Interviewer: What is the target, and where does the binder sit?

Designer: It is MecI, a methicillin resistance regulatory protein from Bacillota. The binder, a 64-residue minibinder, lies against a helical surface and the neighbouring strands. All structures and outcomes here are computed, with no experimental check.

Interviewer: The target sequence is: MLELTNTEQVIMKCIWEIGDNVAVADLLERLKTEYGKEYARTTISVFMSYLRDKGYVTYEKRSHAYVYKPLISEQDYQKELMKRYQKTSFSGSAVEFIRAYLDSQELTAEDLEAIRELVEKKQQEVK

The starting binder is: PPTEDEIERALIEELAAPTRVYMALQARLAEAGGTDPDIEGRIAIVRRMMRRVERRLEAIWARQ

Modelled complex:
């Protein structure tokens, strides 16, 4: 999975929020109103070509406009991002990554119980 | 002969490299504190190149 620039991440977040059948006009409107980003249609069209080349979106021409949809879900993107961060910053150790996160947070007893349940569910998946 | 859809896609592809250059120059300008005559001059050159292609795309889109 190829990395996204900061601008590409914002655009993909907007696409994931819209869902399937993303028209450029809808994307432009949402970027402006929800993210304060005002792009020309030409600029967005180029960014969409980058995202297509990276395998993040596909498109089809319907009537007079391109309609886009994501090929990679936001969940799968986040999983891959965490894997890469773990490899580069924690020598690929899941335990060290989790340790650093837990040490950096002030967690309630409720949070810890929820985390314990997630670990238990994951252990069942490994078996 | 190329269709209008094929022409549109080719024009978007023509913008790909100049847009990357434009974005890199904007980032360098920000690192320099927002003002740098040399970087600003390079941005103007790249924008001029981009505008020629952009006007062709805008014409296609106006017909849709």
């Amino acid at each position: 999975m190829l990395e996204l620039t900061n601008t590409e991440q914002v655009i993909m977040k907007c696409i994931w929020e819209i869902g399937d059948n993303v028209a450029v006009a809808d994307l432009l409107e949402r970027l402006k109103t929800e993210y304060g980003k005002e792009y020309a249609r030409t600029t967005i069209s180029v960014f969409m070509s980058y995202l297509r080349d990276k395998g993040y979106v596909t498109y089809e021409k319907r009537s007079h406009a391109y309609v886009y949809k994501p090929l990679i879900s936001e969940q799968d993107y986040q999983k891959e991002l965490m894997k890469r961060y773990q490899k580069t910053s924690f020598s690929g150790s899941a335990v060290e990554f989790i340790r650093a996160y837990l040490d950096s947070q002030e967690l309630t007893a409720e949070d810890l119980e929820a985390i314990r349940e997630l670990v238990e569910k994951k252990q069942q998946e490994v078996k | 002969p190329p269709t209008e859809d094929e022409i549109e896609r080719a024009l978007i592809e023509e913008l790909a490299a100049p847009t990357r250059v434009y974005m890199a120059l904007q980032a360098r300008l920000a690192e320099a504190g927002g003002t740098d005559p040399d970087i600003e001059g390079r941005i103007a050159i790249v924008r001029r190149m981009m505008r020629r292609v952009e006007r062709r795309l805008e014409a296609i889109w106006a017909r849709q």

Assess the double mutant I12S, L15D. Does it gain or lose affinity?

Designer: It is predicted to lose a great deal, with no reliable pose. In binder helix 1, Ile12 rests on target Ser45 and Val46, and Leu15 on Val46. Polar replacements probably spoil this hydrophobic contact, though their effects can't be separated.

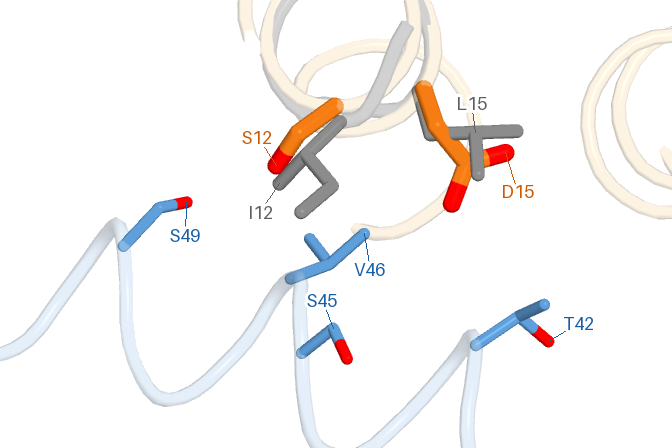
I12S and L15D laid onto the earlier pose, with old side chains gray, new ones orange and target Thr42, Ser45, Val46 and Ser49 blue. The close-ups each come from a single predicted structure, whose polar contacts are dashed; the description keeps to bonds found in a majority of the models.

Interviewer: Does A16I enhance binding?

Designer: No, predicted binding is about the same. Binder position 16 keeps its backbone hydrogen bond to target Tyr50, and isoleucine adds packing against Ser49 and Tyr50. There seems to be room but no reward, so alanine stays.

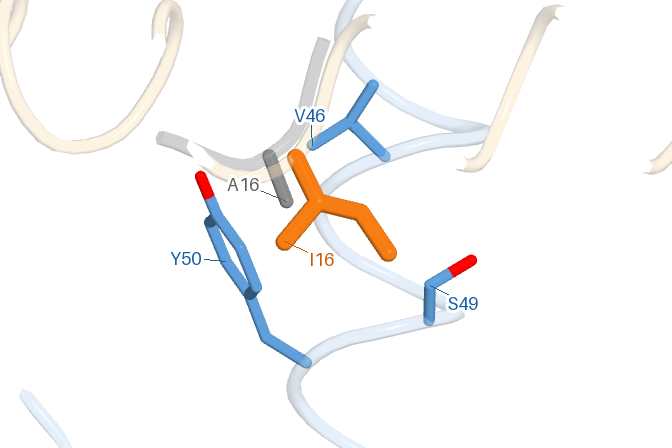
A16I beside target Val46, Ser49 and Tyr50.

Interviewer: What happens if we go with E54P?

Designer: Predicted binding gets much weaker, and the pose becomes uncertain. Glu54, in binder helix 2, hydrogen-bonds to and lies against target Thr42. Proline can't make that bond and probably distorts the helix too.

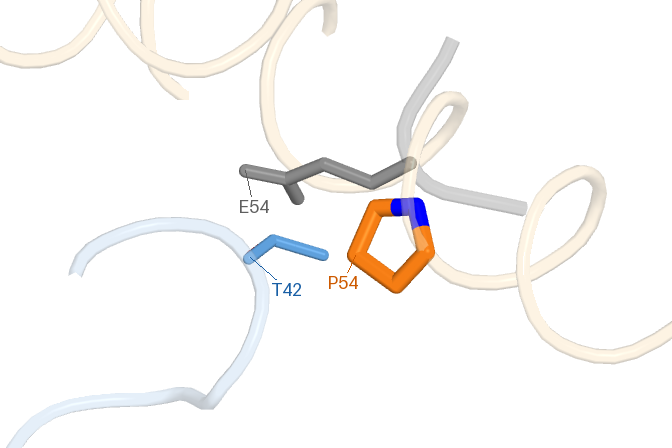
E54P laid onto the earlier pose, near target Thr42.

Interviewer: Is Q64M bad news?

Designer: Yes, binding is expected to suffer. The binder's terminal Gln64 touches target His64, whereas methionine moves to target Tyr66. Binder Glu13 also loses its salt bridge with target Arg52, suggesting a wider shift.

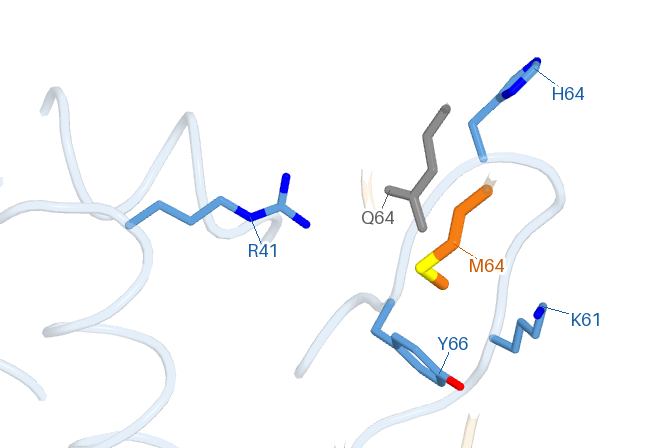
Q64M with target Arg41, Lys61, His64 and Tyr66.

Interviewer: Assess D5Y with T19I.

Designer: That mutant is likely to lose affinity. In binder helix 1, Asp5 forms a salt bridge with target Lys61, and tyrosine trades it for packing on Lys61 and Tyr66. Binder position 19 contacts target Val46 either way. The lost charge pair is a plausible cause, but this mutant can't establish that.

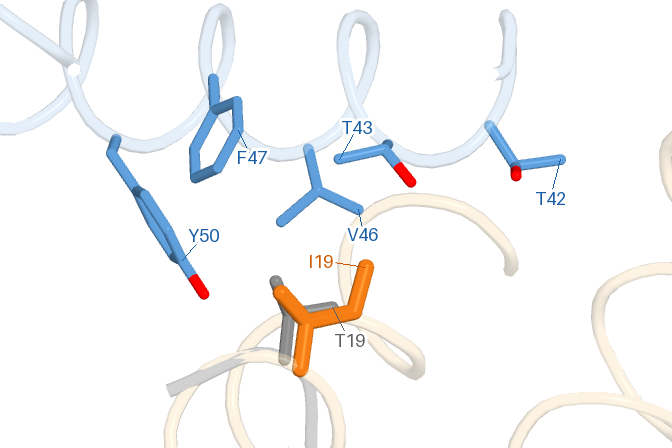
T19I among target Thr42, Thr43, Val46, Phe47 and Tyr50.

Interviewer: Does T19N enhance binding?

Designer: No, it sharply reduces predicted binding, leaving no dependable pose. Binder Thr19 offers target Val46 a methyl group. Asparagine's polar amide is probably a poor substitute against that nonpolar surface.

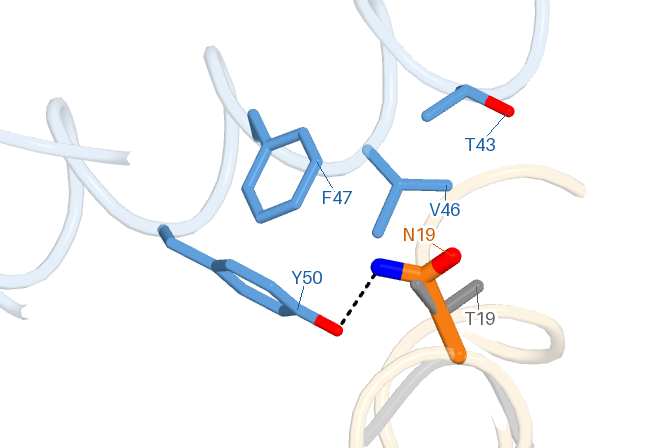
T19N near target Thr43, Val46, Phe47 and Tyr50.

Interviewer: What happens with A24S and A27E together?

Designer: Predicted binding improves, making this the best design so far, and both mutations carry forward. Neither helix 1 position touches the target steadily, before or after. Binder Arg9 gains a contact with target Tyr59, but the effect seems indirect and its cause is unclear.

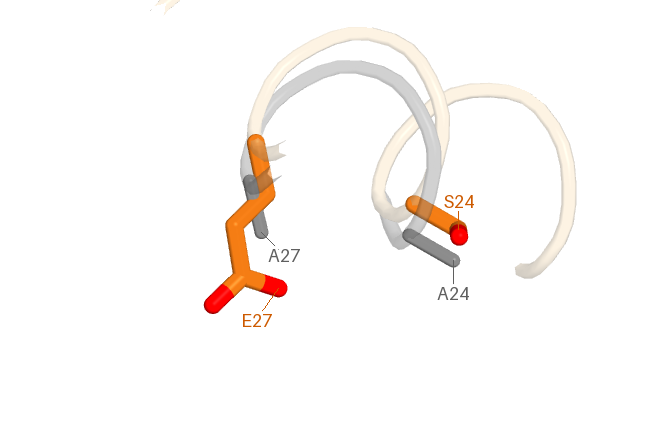
A24S and A27E, with no target residue close enough to draw.

Interviewer: Is T19W bad news?

Designer: Yes, predicted binding suffers badly against the new best design, and no convincing pose emerges. Where the binder's small threonine meets target Val46, tryptophan's fused rings may not fit.

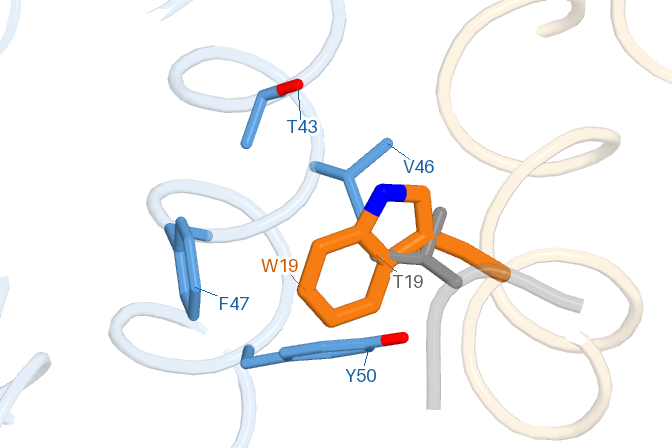
T19W near target Thr43, Val46, Phe47 and Tyr50.

Interviewer: Assess W61I.

Designer: It is likely to lose much of its affinity, with no settled pose. Trp61, in binder helix 2, spreads across target Arg41, Thr42 and Ser45. Isoleucine is hydrophobic too, but presumably lacks the reach and flat face to cover them.

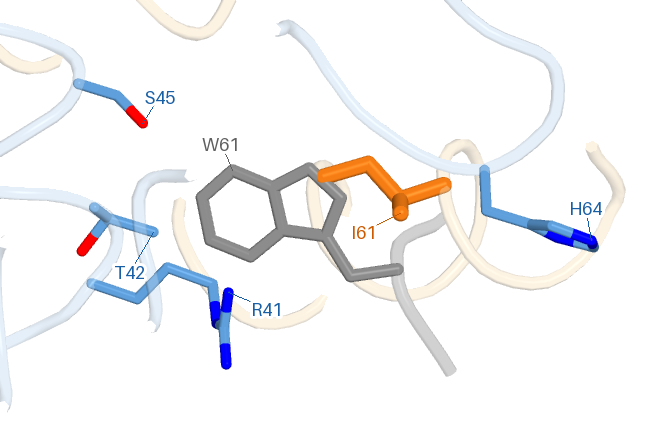
W61I beside target Arg41, Thr42, Ser45 and His64.

Interviewer: Does T19I with R20M enhance binding?

Designer: No, it reduces predicted binding. Binder Ile19 reaches target Thr43 as well as Val46, and Met20 adds target Phe47 to the Tyr50 contact that Arg20 makes. Meanwhile binder Leu15 slides from target Val46 to Thr42, and binder Arg9 leaves target Tyr59. The extra hydrophobic packing may come at the cost of the fit elsewhere.

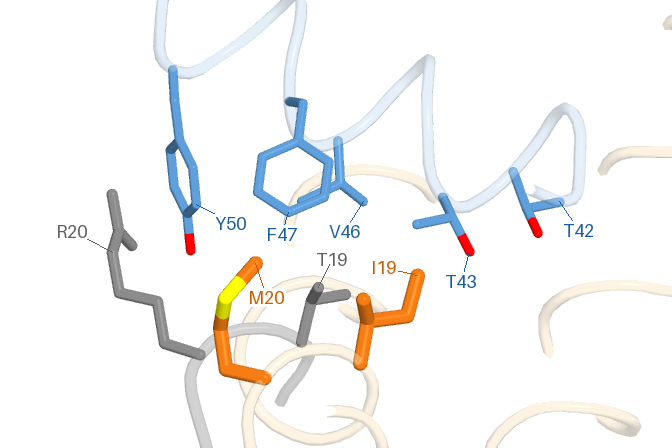
T19I and R20M with target Thr42, Thr43, Val46, Phe47 and Tyr50.

Interviewer: What happens if we go with L15F?

Designer: Modelled binding gets far weaker, and the binder can't be placed reliably. Its Leu15 nestles against target Val46, where a rigid ring may crowd the helix. Being hydrophobic doesn't seem to be enough here.

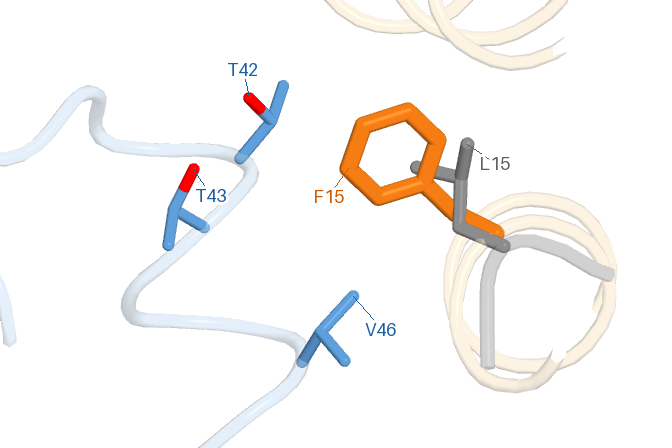
L15F near target Thr42, Thr43 and Val46.

Interviewer: Is D5Q with E8R bad news?

Designer: Yes, predicted binding falls steeply, with no trustworthy pose. Binder Asp5 and Glu8 both form salt bridges with target Lys61, and Glu8 also leans on target Tyr66. Neutralizing one acid and reversing the other's charge probably turns attraction into repulsion.

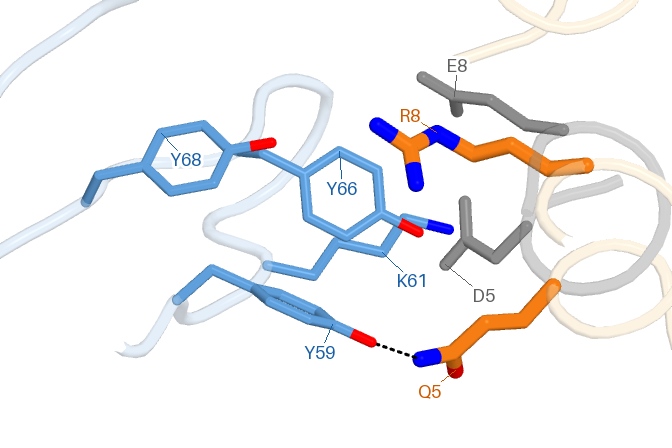
E8R and D5Q with target Tyr59, Lys61, Tyr66 and Tyr68.

Interviewer: Assess E13F with R20Y.

Designer: It is likely to lose affinity. Binder Glu13 sits near the like-charged target Asp53, and phenylalanine removes that repulsion but finds no steady contact. Binder Tyr20 makes a backbone hydrogen bond to target Tyr50 without Arg20's packing, and binder Arg9 comes off target Tyr59. Either mutation could be responsible.

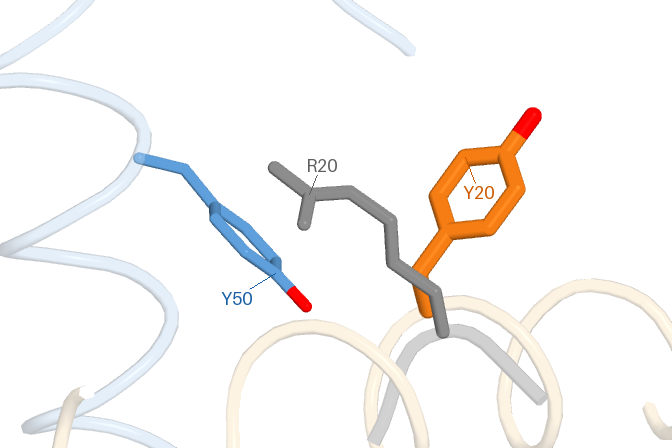
R20Y beside target Tyr50.

Interviewer: Does P18I enhance binding?

Designer: Yes, predicted binding is stronger, so this becomes the best design so far. Neither residue touches the target steadily, but removing a proline from binder helix 1 may let it sit better. Binder Glu13 gains a hydrogen bond to target Ser49, and binder Ala16 settles against target Tyr50. In exchange, binder Ile12 and Met23 lose contact with target Val46 and Phe47, respectively.

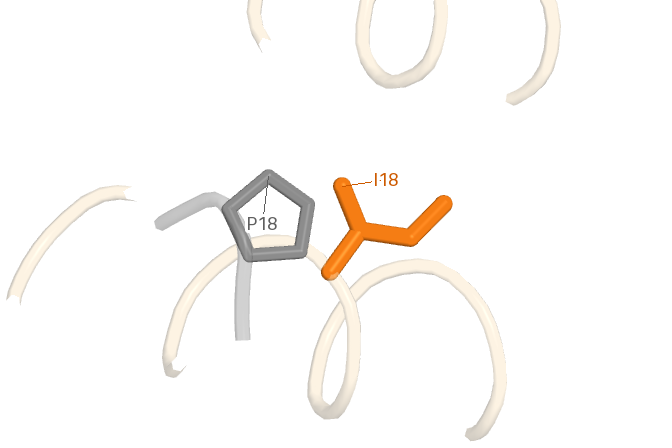
P18I, with no target residue near enough to draw.

Interviewer: What happens with T19Y and W61Y?

Designer: Nothing really; predicted binding is roughly unchanged, so neither is kept. Binder Tyr19 adds target Tyr50 to its Val46 contact, so bulk alone can't explain the tryptophan result there. Binder Tyr61 still covers target Arg41 and Thr42 and hydrogen-bonds to Ser45. Binder Gln64 gains hydrogen bonds to target Arg41 and the His64 backbone, while binder Glu54 stops packing on target Thr42. One mutation could be offsetting the other.

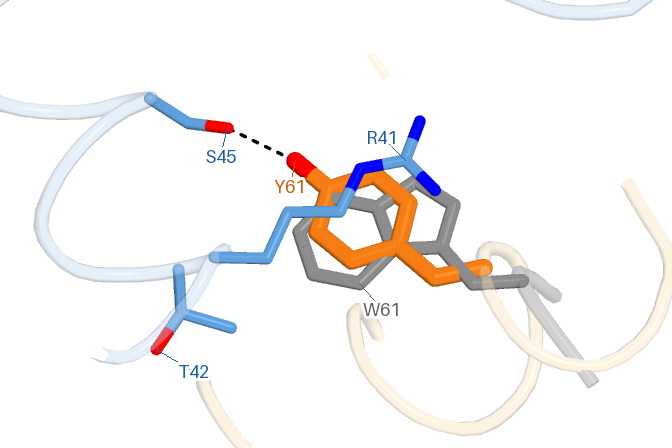
W61Y with target Arg41, Thr42 and Ser45.

Interviewer: Is D5Y on its own bad news?

Designer: Yes, binding is predicted to suffer. Binder Tyr5 touches target Lys61, His64 and Tyr66 and hydrogen-bonds to the Ser63 backbone, but gives up the Lys61 salt bridge. Binder Arg20 also loses its backbone hydrogen bond to target Tyr50. The charge pair seems worth more than the ring's added contacts.

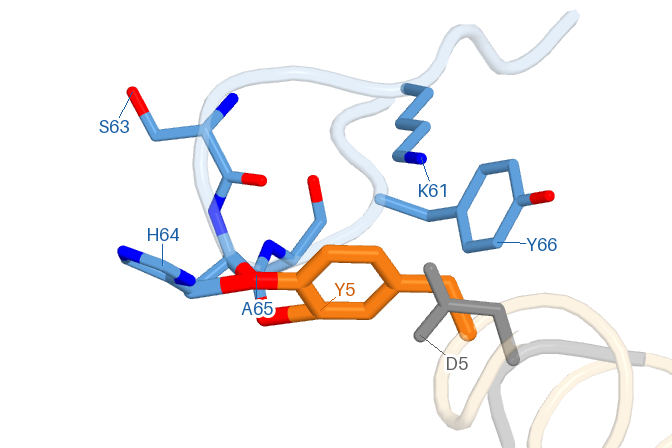
D5Y among target Lys61, Ser63, His64, Ala65 and Tyr66.

Interviewer: Which design is best overall?

Designer: The one carrying P18I, A24S and A27E. It has a confidently modelled interface and far better predicted binding than the start, although none of those residues steadily contacts the target.

Its sequence is: PPTEDEIERALIEELAAITRVYMSLQERLAEAGGTDPDIEGRIAIVRRMMRRVERRLEAIWARQ

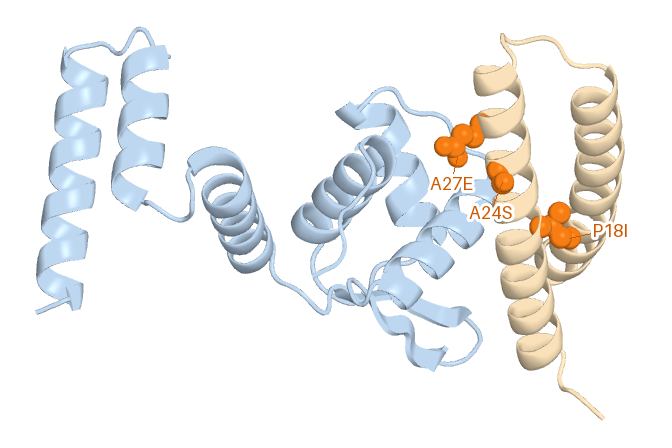
The final complex, with the target pale blue, the binder pale orange and side chains that differ from the start as orange spheres.

Interviewer: So what does this target want from a binder?

Designer: The predictions favor acidic residues facing target Lys61, most clearly binder Asp5, with Glu8 tested only alongside it. Along target Thr42, Ser45 and Val46, they favor aliphatic side chains like binder Ile12 and Leu15, with threonine sufficient at 19. Binder Ala16, Arg20 and Met23 meet target Tyr50, and binder Glu13 engages target Ser49 and Arg52. In binder helix 2, they favor keeping Glu54 against target Thr42 and an aromatic ring at 61 over target Arg41 and Thr42.

They argue against proline at binder positions 18 and 54, polar replacements at 12 and 15 together, phenylalanine at 15, asparagine or tryptophan at 19, isoleucine at 61 and methionine at 64. Above all, they favor preserving the existing packing and charge pairs over adding bulk for extra contacts.